# Minibinder design against an AraC family regulator from Mangrovactinospora gilvigrisea

The target was an AraC family transcriptional regulator from Mangrovactinospora gilvigrisea, and the sequence used may represent just one of its domains. The binding site combined a largely nonpolar helical surface with neighboring loops and several charged side chains. The binder was an 84-residue minibinder. All structures here were generated by modelling, and all effects on binding were predicted from those interfaces rather than measured.

Target sequence: MRTGIVFDALLVSRGIGVCLIEALGESASGPVVFSNLAATAAFLLPAGTFVRGGELPLVGRCAGAGGSVRIPSPLGRGRMEVRWAVRPAAPDHLHSPERLWSAYPAALDIALAGLPPGEADEAREAVLHQVGLLTFH

Starting binder: MKVIVNDDYEATLDAVGETATIEVPGGPTIRATLRELEGTSVRIAHVEVTYPDGLTNEIREILPHHTIRLFDPDGNEIEIRIEN

Structure prediction before any mutation:
């Protein structure tokens, strides 16, 4: 499905995606799609969230106008398999950009917990710097 | 850095830019490259998975001590684990 019309998407690696779901906690009310073949998680956001698409370290890809993301079909069949990790509560229920970005630092702390502290700090600082450049709010 | 597939197949990558190929019998071919996370000295894995029918997927950045689970077209799980 093309992004920028019905919705935008934040695509992260599956590992980061699980950490972000955990960091959102009970606030994780928005839909999340897992790709079985690409090992990604797509967090569905309002169309127009990303003016321009881009790639970020450990964030992955911001899919806006001119982009695309796979979502589960009602038939659920195909060569590339996607599934709802978090089902939409309503047809137009999407993630809040503000809540997603607010949860991202905590998601990074979870994702980097296996690294030595110095390396975890270095990676965290680099990623949050890049995320700050894109969100610039 | 160790790249481990289905707990049975592994390769070791020691240098940034080093690539290894892991072939799962009857399953996918995994091409793993050791890279650094942009702007840091933190080592990560870049992985390309090629299934027997030629379909290829790319996982750009896998952190050490993370596990990625994929499913082939037949629904079989492929597990890729990264260790320092």
């Amino acid at each position: 499905m093309r992004t920028g019309i019905v919705f935008d998407a934040l695509l992260v690696s599956r590992g980061i995606g699980v950490c972000l779901i955990e960091a959102l906690g009970e606030s994780a009310s928005g839909p999340v799609v897992f790709s079985n073949l690409a090992a990604t998680a797509a967090f569905l956001l309002p169309a127009g969230t990303f003016v321009r698409g881009g790639e970020l370290p450990l964030v992955g890809r911001c899919a806006g106008a001119g982009g695309s993301v796979r979502i589960p079909s009602p038939l659920g069949r195909g060569r590339m398999e996607v599934r709802w990790a978090v089902r939409p509560a309503a047809p137009d229920h999407l993630h809040s950009p503000e809540r997603l970005w607010s949860a991202y630092p905590a998601a990074l702390d979870i994702a980097l917990a296996g690294l030595p502290p110095g390396e975890a700090d270095e990676a965290r600082e680099a990623v949050l710097h890049q995320v700050g450049l894109l969100t610039f709010h | 850095m160790k790249v481990i597939v289905n707990d049975d197949y592994e390769a070791t990558l020691d240098a940034v830019g080093e690539t290894a190929t892991i072939e799962v019998p009857g399953g996918p071919t995994i091409r793993a490259t050791l890279r650094e996370l942009e702007g840091t000295s933190v080592r990560i894995a870049h992985v390309e998975v090629t299934y027997p029918d030629g379909l290829t997927n790319e996982i750009r950045e896998i952190l050490p001590h993370h596990t990625i689970r994929l499913f082939d077209p037949d629904g079989n799980e492929i597990e890729i684990r990264i260790e320092n």

In the starting model, binder Leu63, Pro64, His65 and His66 lay against the target surface around Ala111, Leu112, Gly114 and Leu115. The binder loop running from Leu37 to Val42 met target Pro57, Leu58, Glu119, Glu122 and Ala123. Binder strand residues, including Asn57, Ile59 and Phe71, contacted the target stretch from Asn36 to Ala39.

Each candidate was made from the best design so far, called the reference, and compared with it. All changes were in the binder.

## 1. P73D

The P73D candidate ranked higher than the starting design. Binder Pro73, in a loop, had made no consistent contact with the target. Asp73 formed a salt bridge with target Arg79 and a hydrogen bond to that residue's backbone, while binder Tyr51 and Leu55 also began to pack against the arginine.

Arginine offers both a positive tip and a long hydrocarbon stem, so the gain plausibly came from pairing its charge while burying part of its length. The change was carried forward into the reference.

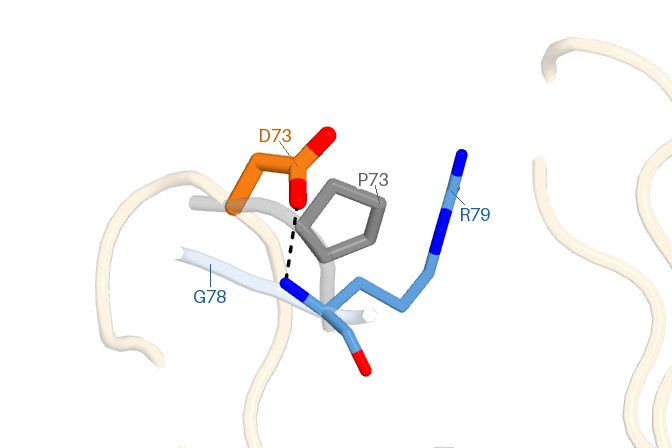
P73D is shown near target Gly78 and Arg79, with the old side chain in gray, the new one in orange and target residues in blue. In every panel, a dashed line is a polar contact in that particular model; some don't hold up in repeat predictions, and the text doesn't count them.

## 2. T40E

With T40E, the design ranked far lower than the reference. Binder Thr40, a loop residue, had packed against Glu122 on a target helix. The candidate had no reliable modelled pose, so its new contacts could not be read. A likely explanation was that glutamate put a negative charge beside an acidic target residue, where a small neutral side chain had fitted. Thr40 stayed.

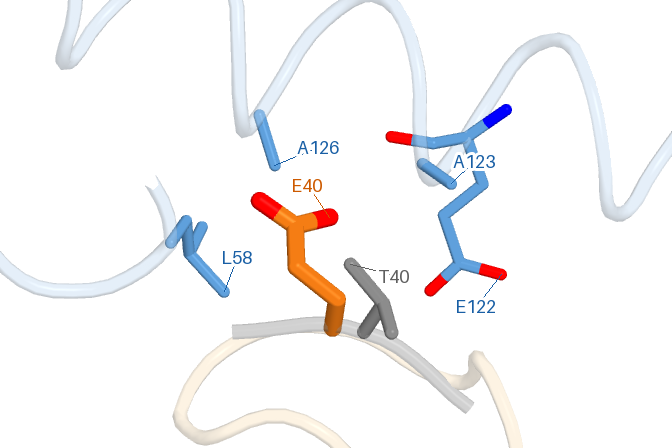
T40E is overlaid on the reference pose beside target Leu58, Glu122, Ala123 and Ala126.

## 3. T40D

T40D also ranked far lower. Again the packing of binder Thr40 on target Glu122 gave way to a model with no dependable binding arrangement. Aspartate is close to threonine in size, so extra length alone was unlikely to explain both results. The negative charge was the shared feature, although both acids also lacked threonine's methyl group. The reference was unchanged.

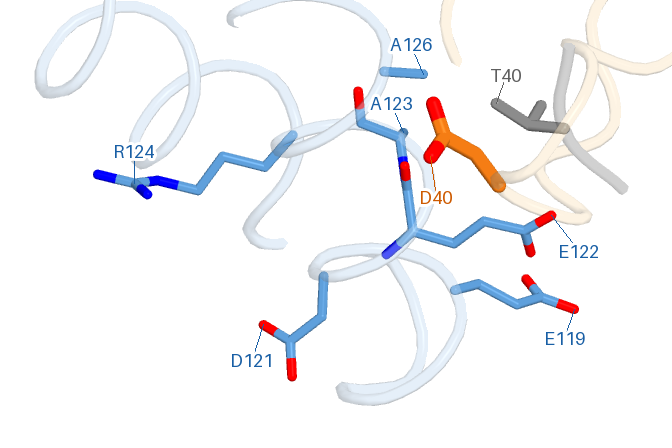
T40D is overlaid on the reference pose, with target residues including Glu119, Glu122 and Ala123.

## 4. D73Q

Replacing binder Asp73 with glutamine, D73Q, gave a candidate that ranked lower. The salt bridge and hydrogen bond to target Arg79 disappeared, and Gln73 only grazed target Leu37 and Arg79. Binder Leu55 also lost its packing on the arginine, and binder Phe71 lost its backbone hydrogen bond to target Asn36.

Glutamine is polar, but it is neutral and longer than aspartate. Together with the proline comparison, this suggested that the position benefited specifically from a short, negatively charged side chain. Asp73 was retained.

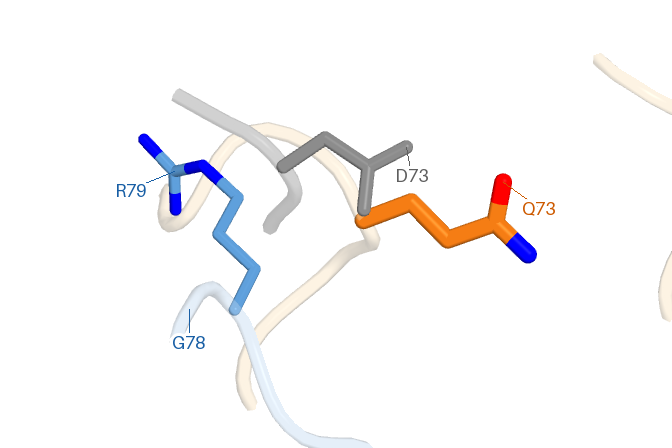
D73Q is shown next to target Gly78 and Arg79.

## 5. E61D and L63W

Together, E61D and L63W ranked higher than the reference. In its binder loop, Leu63 had packed against target Ala111 and Leu112. Trp63 kept those partners and reached target Ile16, Leu108 and Val127 as well. On the adjacent binder strand, Glu61 had only brushed target Ser13, and Asp61 made similarly faint contact with Ser13 and Pro57.

The broad indole ring suited this nonpolar surface between helices and was the more obvious source of the gain. Neither change was tested alone, however, so the credit belonged to the pair. Both entered the reference.

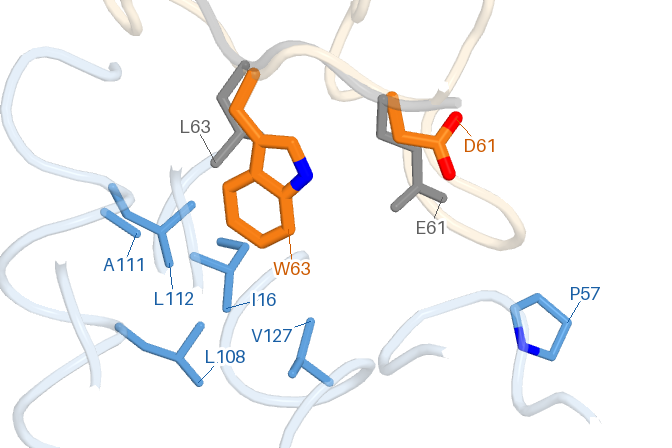
L63W and E61D are shown with target Ile16, Pro57, Leu108, Ala111, Leu112 and Val127.

## 6. V42R and Y51V

The candidate carrying V42R and Y51V ranked far lower. In the reference, binder loop residue Val42 packed on target Leu115 and Glu119, while binder strand residue Tyr51 packed on target Leu37 and Arg79. No trustworthy pose emerged after the changes.

Arginine might have paired with Glu119, but it also put a long, charged side chain where a compact nonpolar one had sat. Valine at 51 was probably too short to replace the tyrosine ring. Either change could have been responsible, and neither was kept.

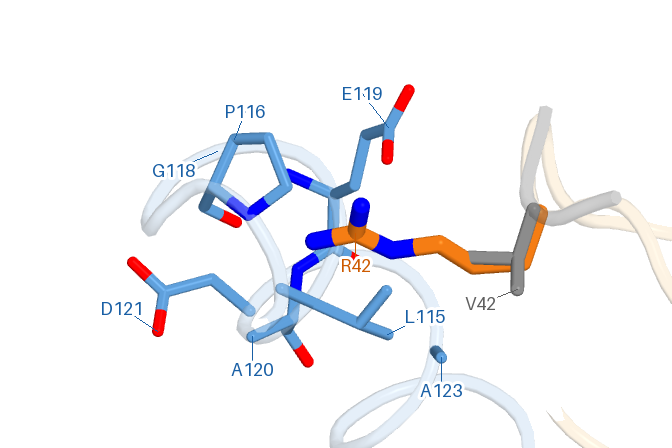
V42R is overlaid on the reference pose near target residues including Leu115, Glu119 and Ala123.

## 7. H46D

H46D moved the design higher in the ranking. This position lay on a binder strand, and neither histidine nor aspartate made a persistent contact with the target, so the contacts did not explain the gain. An indirect effect on the binder's shape or charge was possible but unproven. Asp46 joined Asp61, Trp63 and Asp73 in the reference.

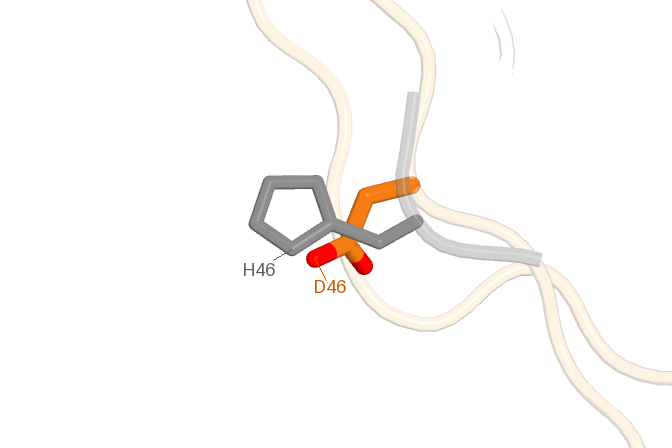
H46D is shown with no target residue close enough to be drawn.

## 8. D61Q and P64Y

Combining D61Q with P64Y left the design ranked far lower. In the current reference, the backbone of binder Asp61 formed a hydrogen bond to target Ser13. Gln61 instead bonded to the backbone of target Pro57. Binder Tyr64 packed on target Leu115, as the proline had.

Other contacts shifted too. Binder Leu37, Leu55 and Trp63 gained packing on target Ala123, Leu37 and Val127, respectively. Binder Thr40 lost target Ala123, binder Val42 lost target Leu115, and binder Asn57 lost its hydrogen bond to the backbone of target Asn36. Removing a rigid proline may have loosened the loop, but the paired changes left the cause open. Both were discarded.

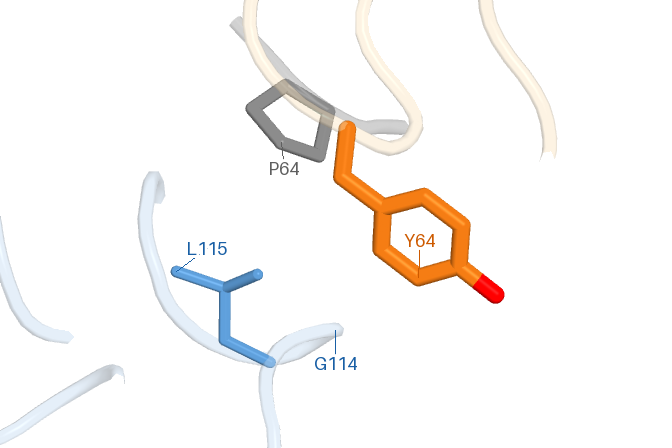
P64Y is shown beside target Gly114 and Leu115.

## 9. H66D

For H66D, the result was a far lower rank. Binder His66, on a strand, had packed against target Gly15 and Ala111 and formed a hydrogen bond to the Ala111 backbone. The aspartate variant could not be placed on the target with confidence.

Histidine can lie flat against small residues and donate a hydrogen bond to a backbone carbonyl. A charged aspartate offers neither the ring nor the donor, and would probably be costly to bury here. His66 remained.

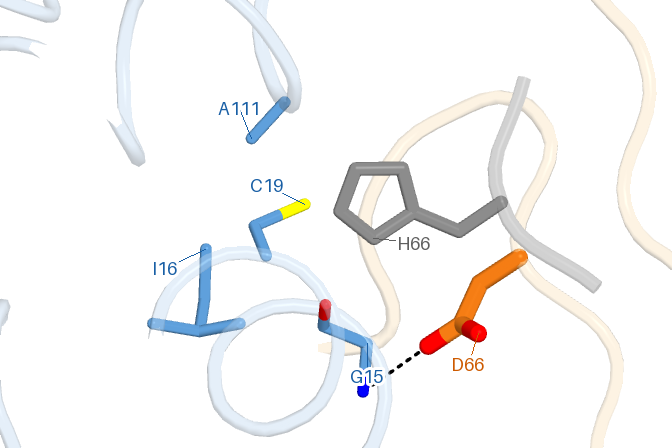
H66D is shown with target Gly15, Ile16, Cys19 and Ala111.

## 10. N57E and I59L

The pair N57E and I59L ranked far below the reference. Both positions lay on the same binder strand. Asn57 had hydrogen-bonded to the backbone of target Asn36 and Leu37 and packed against target Leu37 and Arg79, while Ile59 had packed on target Ala39. The candidate's pose was too uncertain to interpret.

An asparagine amide can both donate and accept hydrogen bonds, whereas glutamate is longer and normally only accepts them. Leucine also branches differently from isoleucine, which could have disturbed the strand or its packing. The effects were not separated, and both changes were dropped.

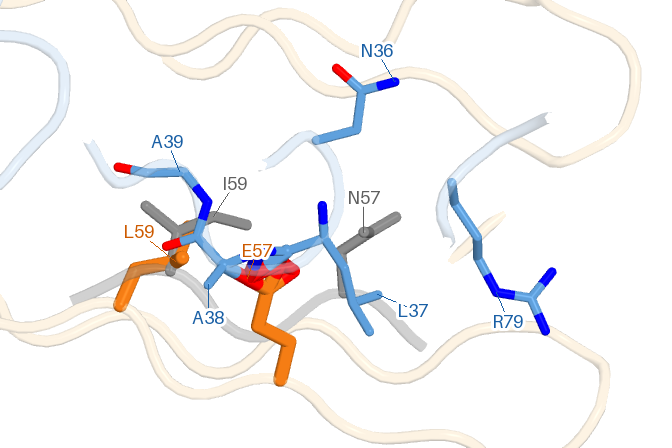
N57E and I59L are shown with target Asn36, Leu37, Ala38, Ala39 and Arg79.

## 11. E38Q and E58T

With E38Q and E58T, the candidate ranked about level with the reference. Binder loop residue 38 packed on target Pro57 as either glutamate or glutamine. Binder strand residue 58 only skimmed target Leu37 and Ala38, before and after. Binder Thr40 lost its packing on target Ala123 without an evident overall cost. Neither negative charge appeared essential, and the reference was left as it was.

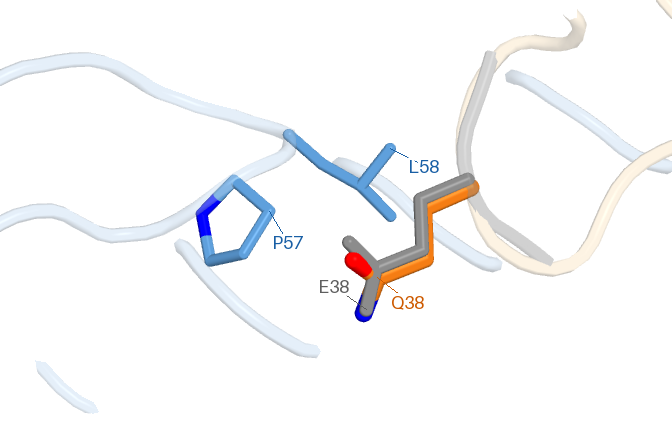
E38Q is shown beside target Pro57 and Leu58.

## 12. F71R

F71R ranked neither clearly higher nor lower. Binder Phe71, on a strand, had used its backbone to hydrogen-bond to target Asn36. Arg71 instead made a backbone-to-backbone hydrogen bond with target Arg79. Binder Asn57 gained a bond to the Arg79 backbone, and binder Trp63 gained packing on target Val127, a contact that came and went between models.

Position 71 interacted through its main chain in both cases, which may explain why such a different side chain was tolerated. The change was not adopted.

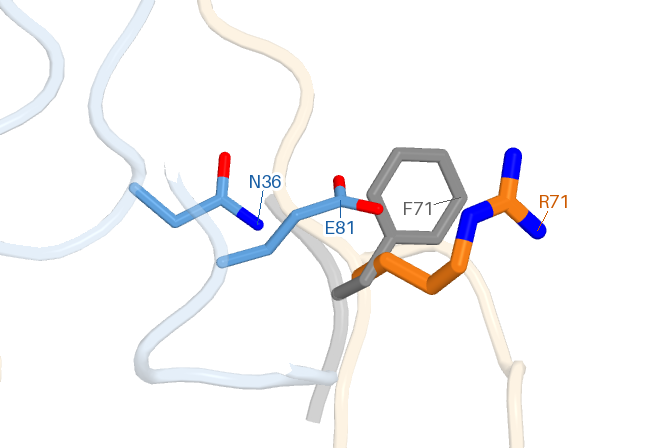
F71R is shown near target Asn36 and Glu81.

## 13. E58M and F71Y

Making E58M and F71Y together left the rank essentially unchanged. Binder Met58 stayed at the fringe of target Leu37 and Ala38, just as glutamate had. Binder Tyr71 preserved the backbone hydrogen bond to target Asn36, and binder Trp63 again reached target Val127. Neither the nonpolar methionine nor the added hydroxyl found a new partner, consistent with both side chains being peripheral. The reference stood.

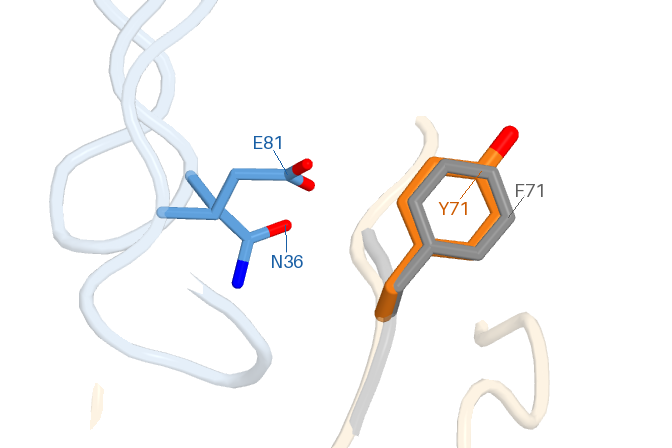
F71Y is shown near target Asn36 and Glu81.

## 14. L37G and N57D

L37G with N57D ranked far lower than the reference. Binder Leu37, in a loop, had packed on target Leu58, and binder Asn57 had bonded to the backbone of target Asn36 and Leu37. The models did not settle on a credible complex.

Glycine removed the nonpolar side chain and would be expected to make the loop more flexible. Aspartate kept asparagine's size but traded its hydrogen-bond donor for a negative charge. Both candidates with an acid at 57 fared poorly, but each carried a second change, so the amide's importance remained an inference. Neither change was carried forward.

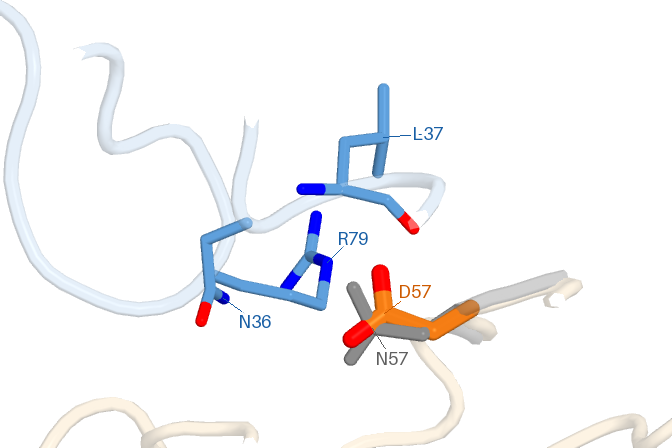
N57D is overlaid on the reference pose beside target Asn36, Leu37 and Arg79.

## 15. L37F

On its own, L37F ranked far lower. The packing of binder Leu37 against target Leu58 was lost in a model with no convincing pose. Phenylalanine is also nonpolar, so hydrophobicity alone was not enough, and its larger, rigid ring may not have fitted. Taken with the less conclusive glycine candidate, this suggested a need for a side chain of about leucine's size and shape. Leu37 was kept.

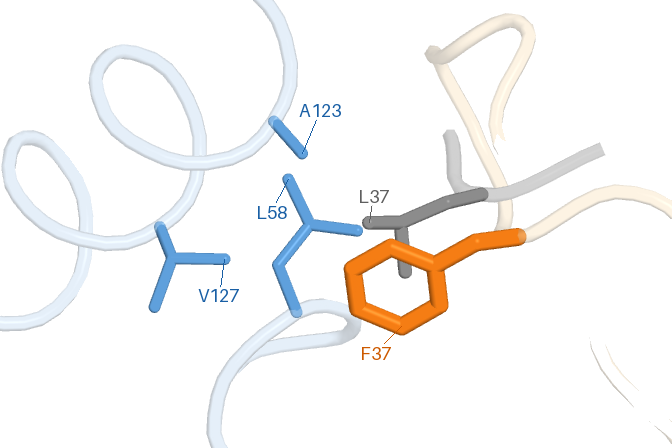
L37F is shown with target Leu58, Ala123 and Val127.

## 16. R69L

The R69L candidate ranked about the same as the reference. Binder Arg69, on a strand, had made only glancing contact with target Arg14 and Asn36. Leu69 formed a hydrogen bond to Arg14 through its backbone, while binder Ile59 and Trp63 gained packing on target Ala38 and Val127, respectively. The new hydrogen bond did not involve the leucine side chain, and the added contacts brought no clear predicted benefit. Arg69 stayed in place.

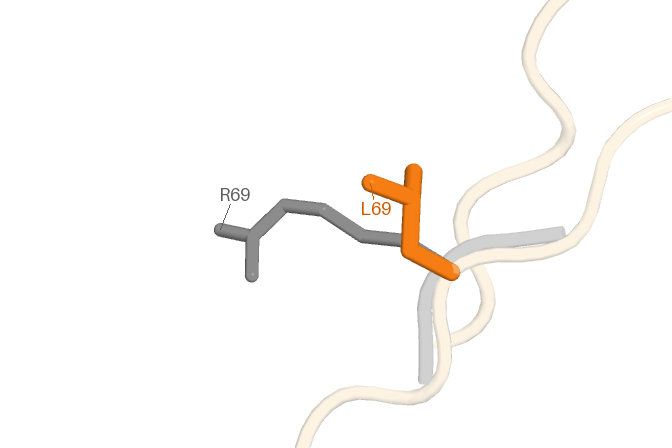
R69L is shown without target residues, as none lay near enough to be drawn.

## 17. T56Y and H65Y

Introducing T56Y and H65Y sent the design far lower in the ranking. Both were binder strand positions. Thr56 had made a backbone hydrogen bond to target Arg79, whereas Tyr56 only brushed target Leu37. Tyr65 packed on target Gly114 much as histidine had.

Binder Tyr51 and Leu55 also lost their packing on Arg79, and binder Asp73 lost its hydrogen bond to that residue's backbone. Disruption around the arginine was a plausible cause, perhaps due to the bulk of Tyr56, although that change was not isolated. Both changes were rejected.

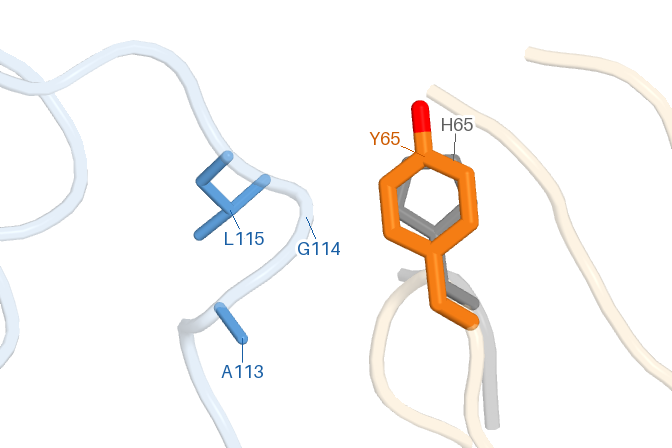
H65Y is shown beside target Ala113, Gly114 and Leu115.

## The final design

The best design was candidate 7, carrying H46D, E61D, L63W and P73D. It ranked far higher than the starting binder, and its interface was predicted with confidence.

Final binder: MKVIVNDDYEATLDAVGETATIEVPGGPTIRATLRELEGTSVRIADVEVTYPDGLTNEIRDIWPHHTIRLFDDDGNEIEIRIEN

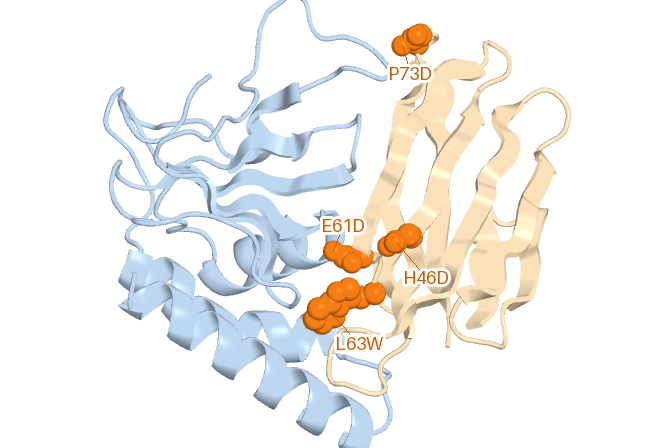
The final complex is shown with the target in pale blue, the binder in pale orange and side chains that differ from the start as orange spheres.

## What this target wants from a binder

The predictions favored a short acidic side chain at binder position 73 to pair with target Arg79, with binder Tyr51 and Leu55 packed against the arginine and the Thr56 backbone bonded to it. They also favored a large aromatic residue at binder position 63, introduced together with Asp61, to cover target Ile16, Leu108, Ala111 and Leu112. Asp46 was favored for reasons the contacts did not reveal.

Elsewhere, the preferred binder kept His66 for packing and hydrogen bonding at target Ala111, Leu37 against target Leu58, and a small neutral Thr40 beside target Glu122, to which binder Ser41 hydrogen-bonded. The amide of binder Asn57 and the compact Val42, Ile59 and Pro64 also looked worth preserving, although they were only changed in pairs. Binder positions 38, 58, 69 and 71 tolerated the substitutions tried, without benefit.

The models argued most directly against acids at binder positions 40 and 66, phenylalanine at 37 and glutamine at 73. Less directly, they disfavored acids at 57 and changes that disturbed the contacts around target Arg79.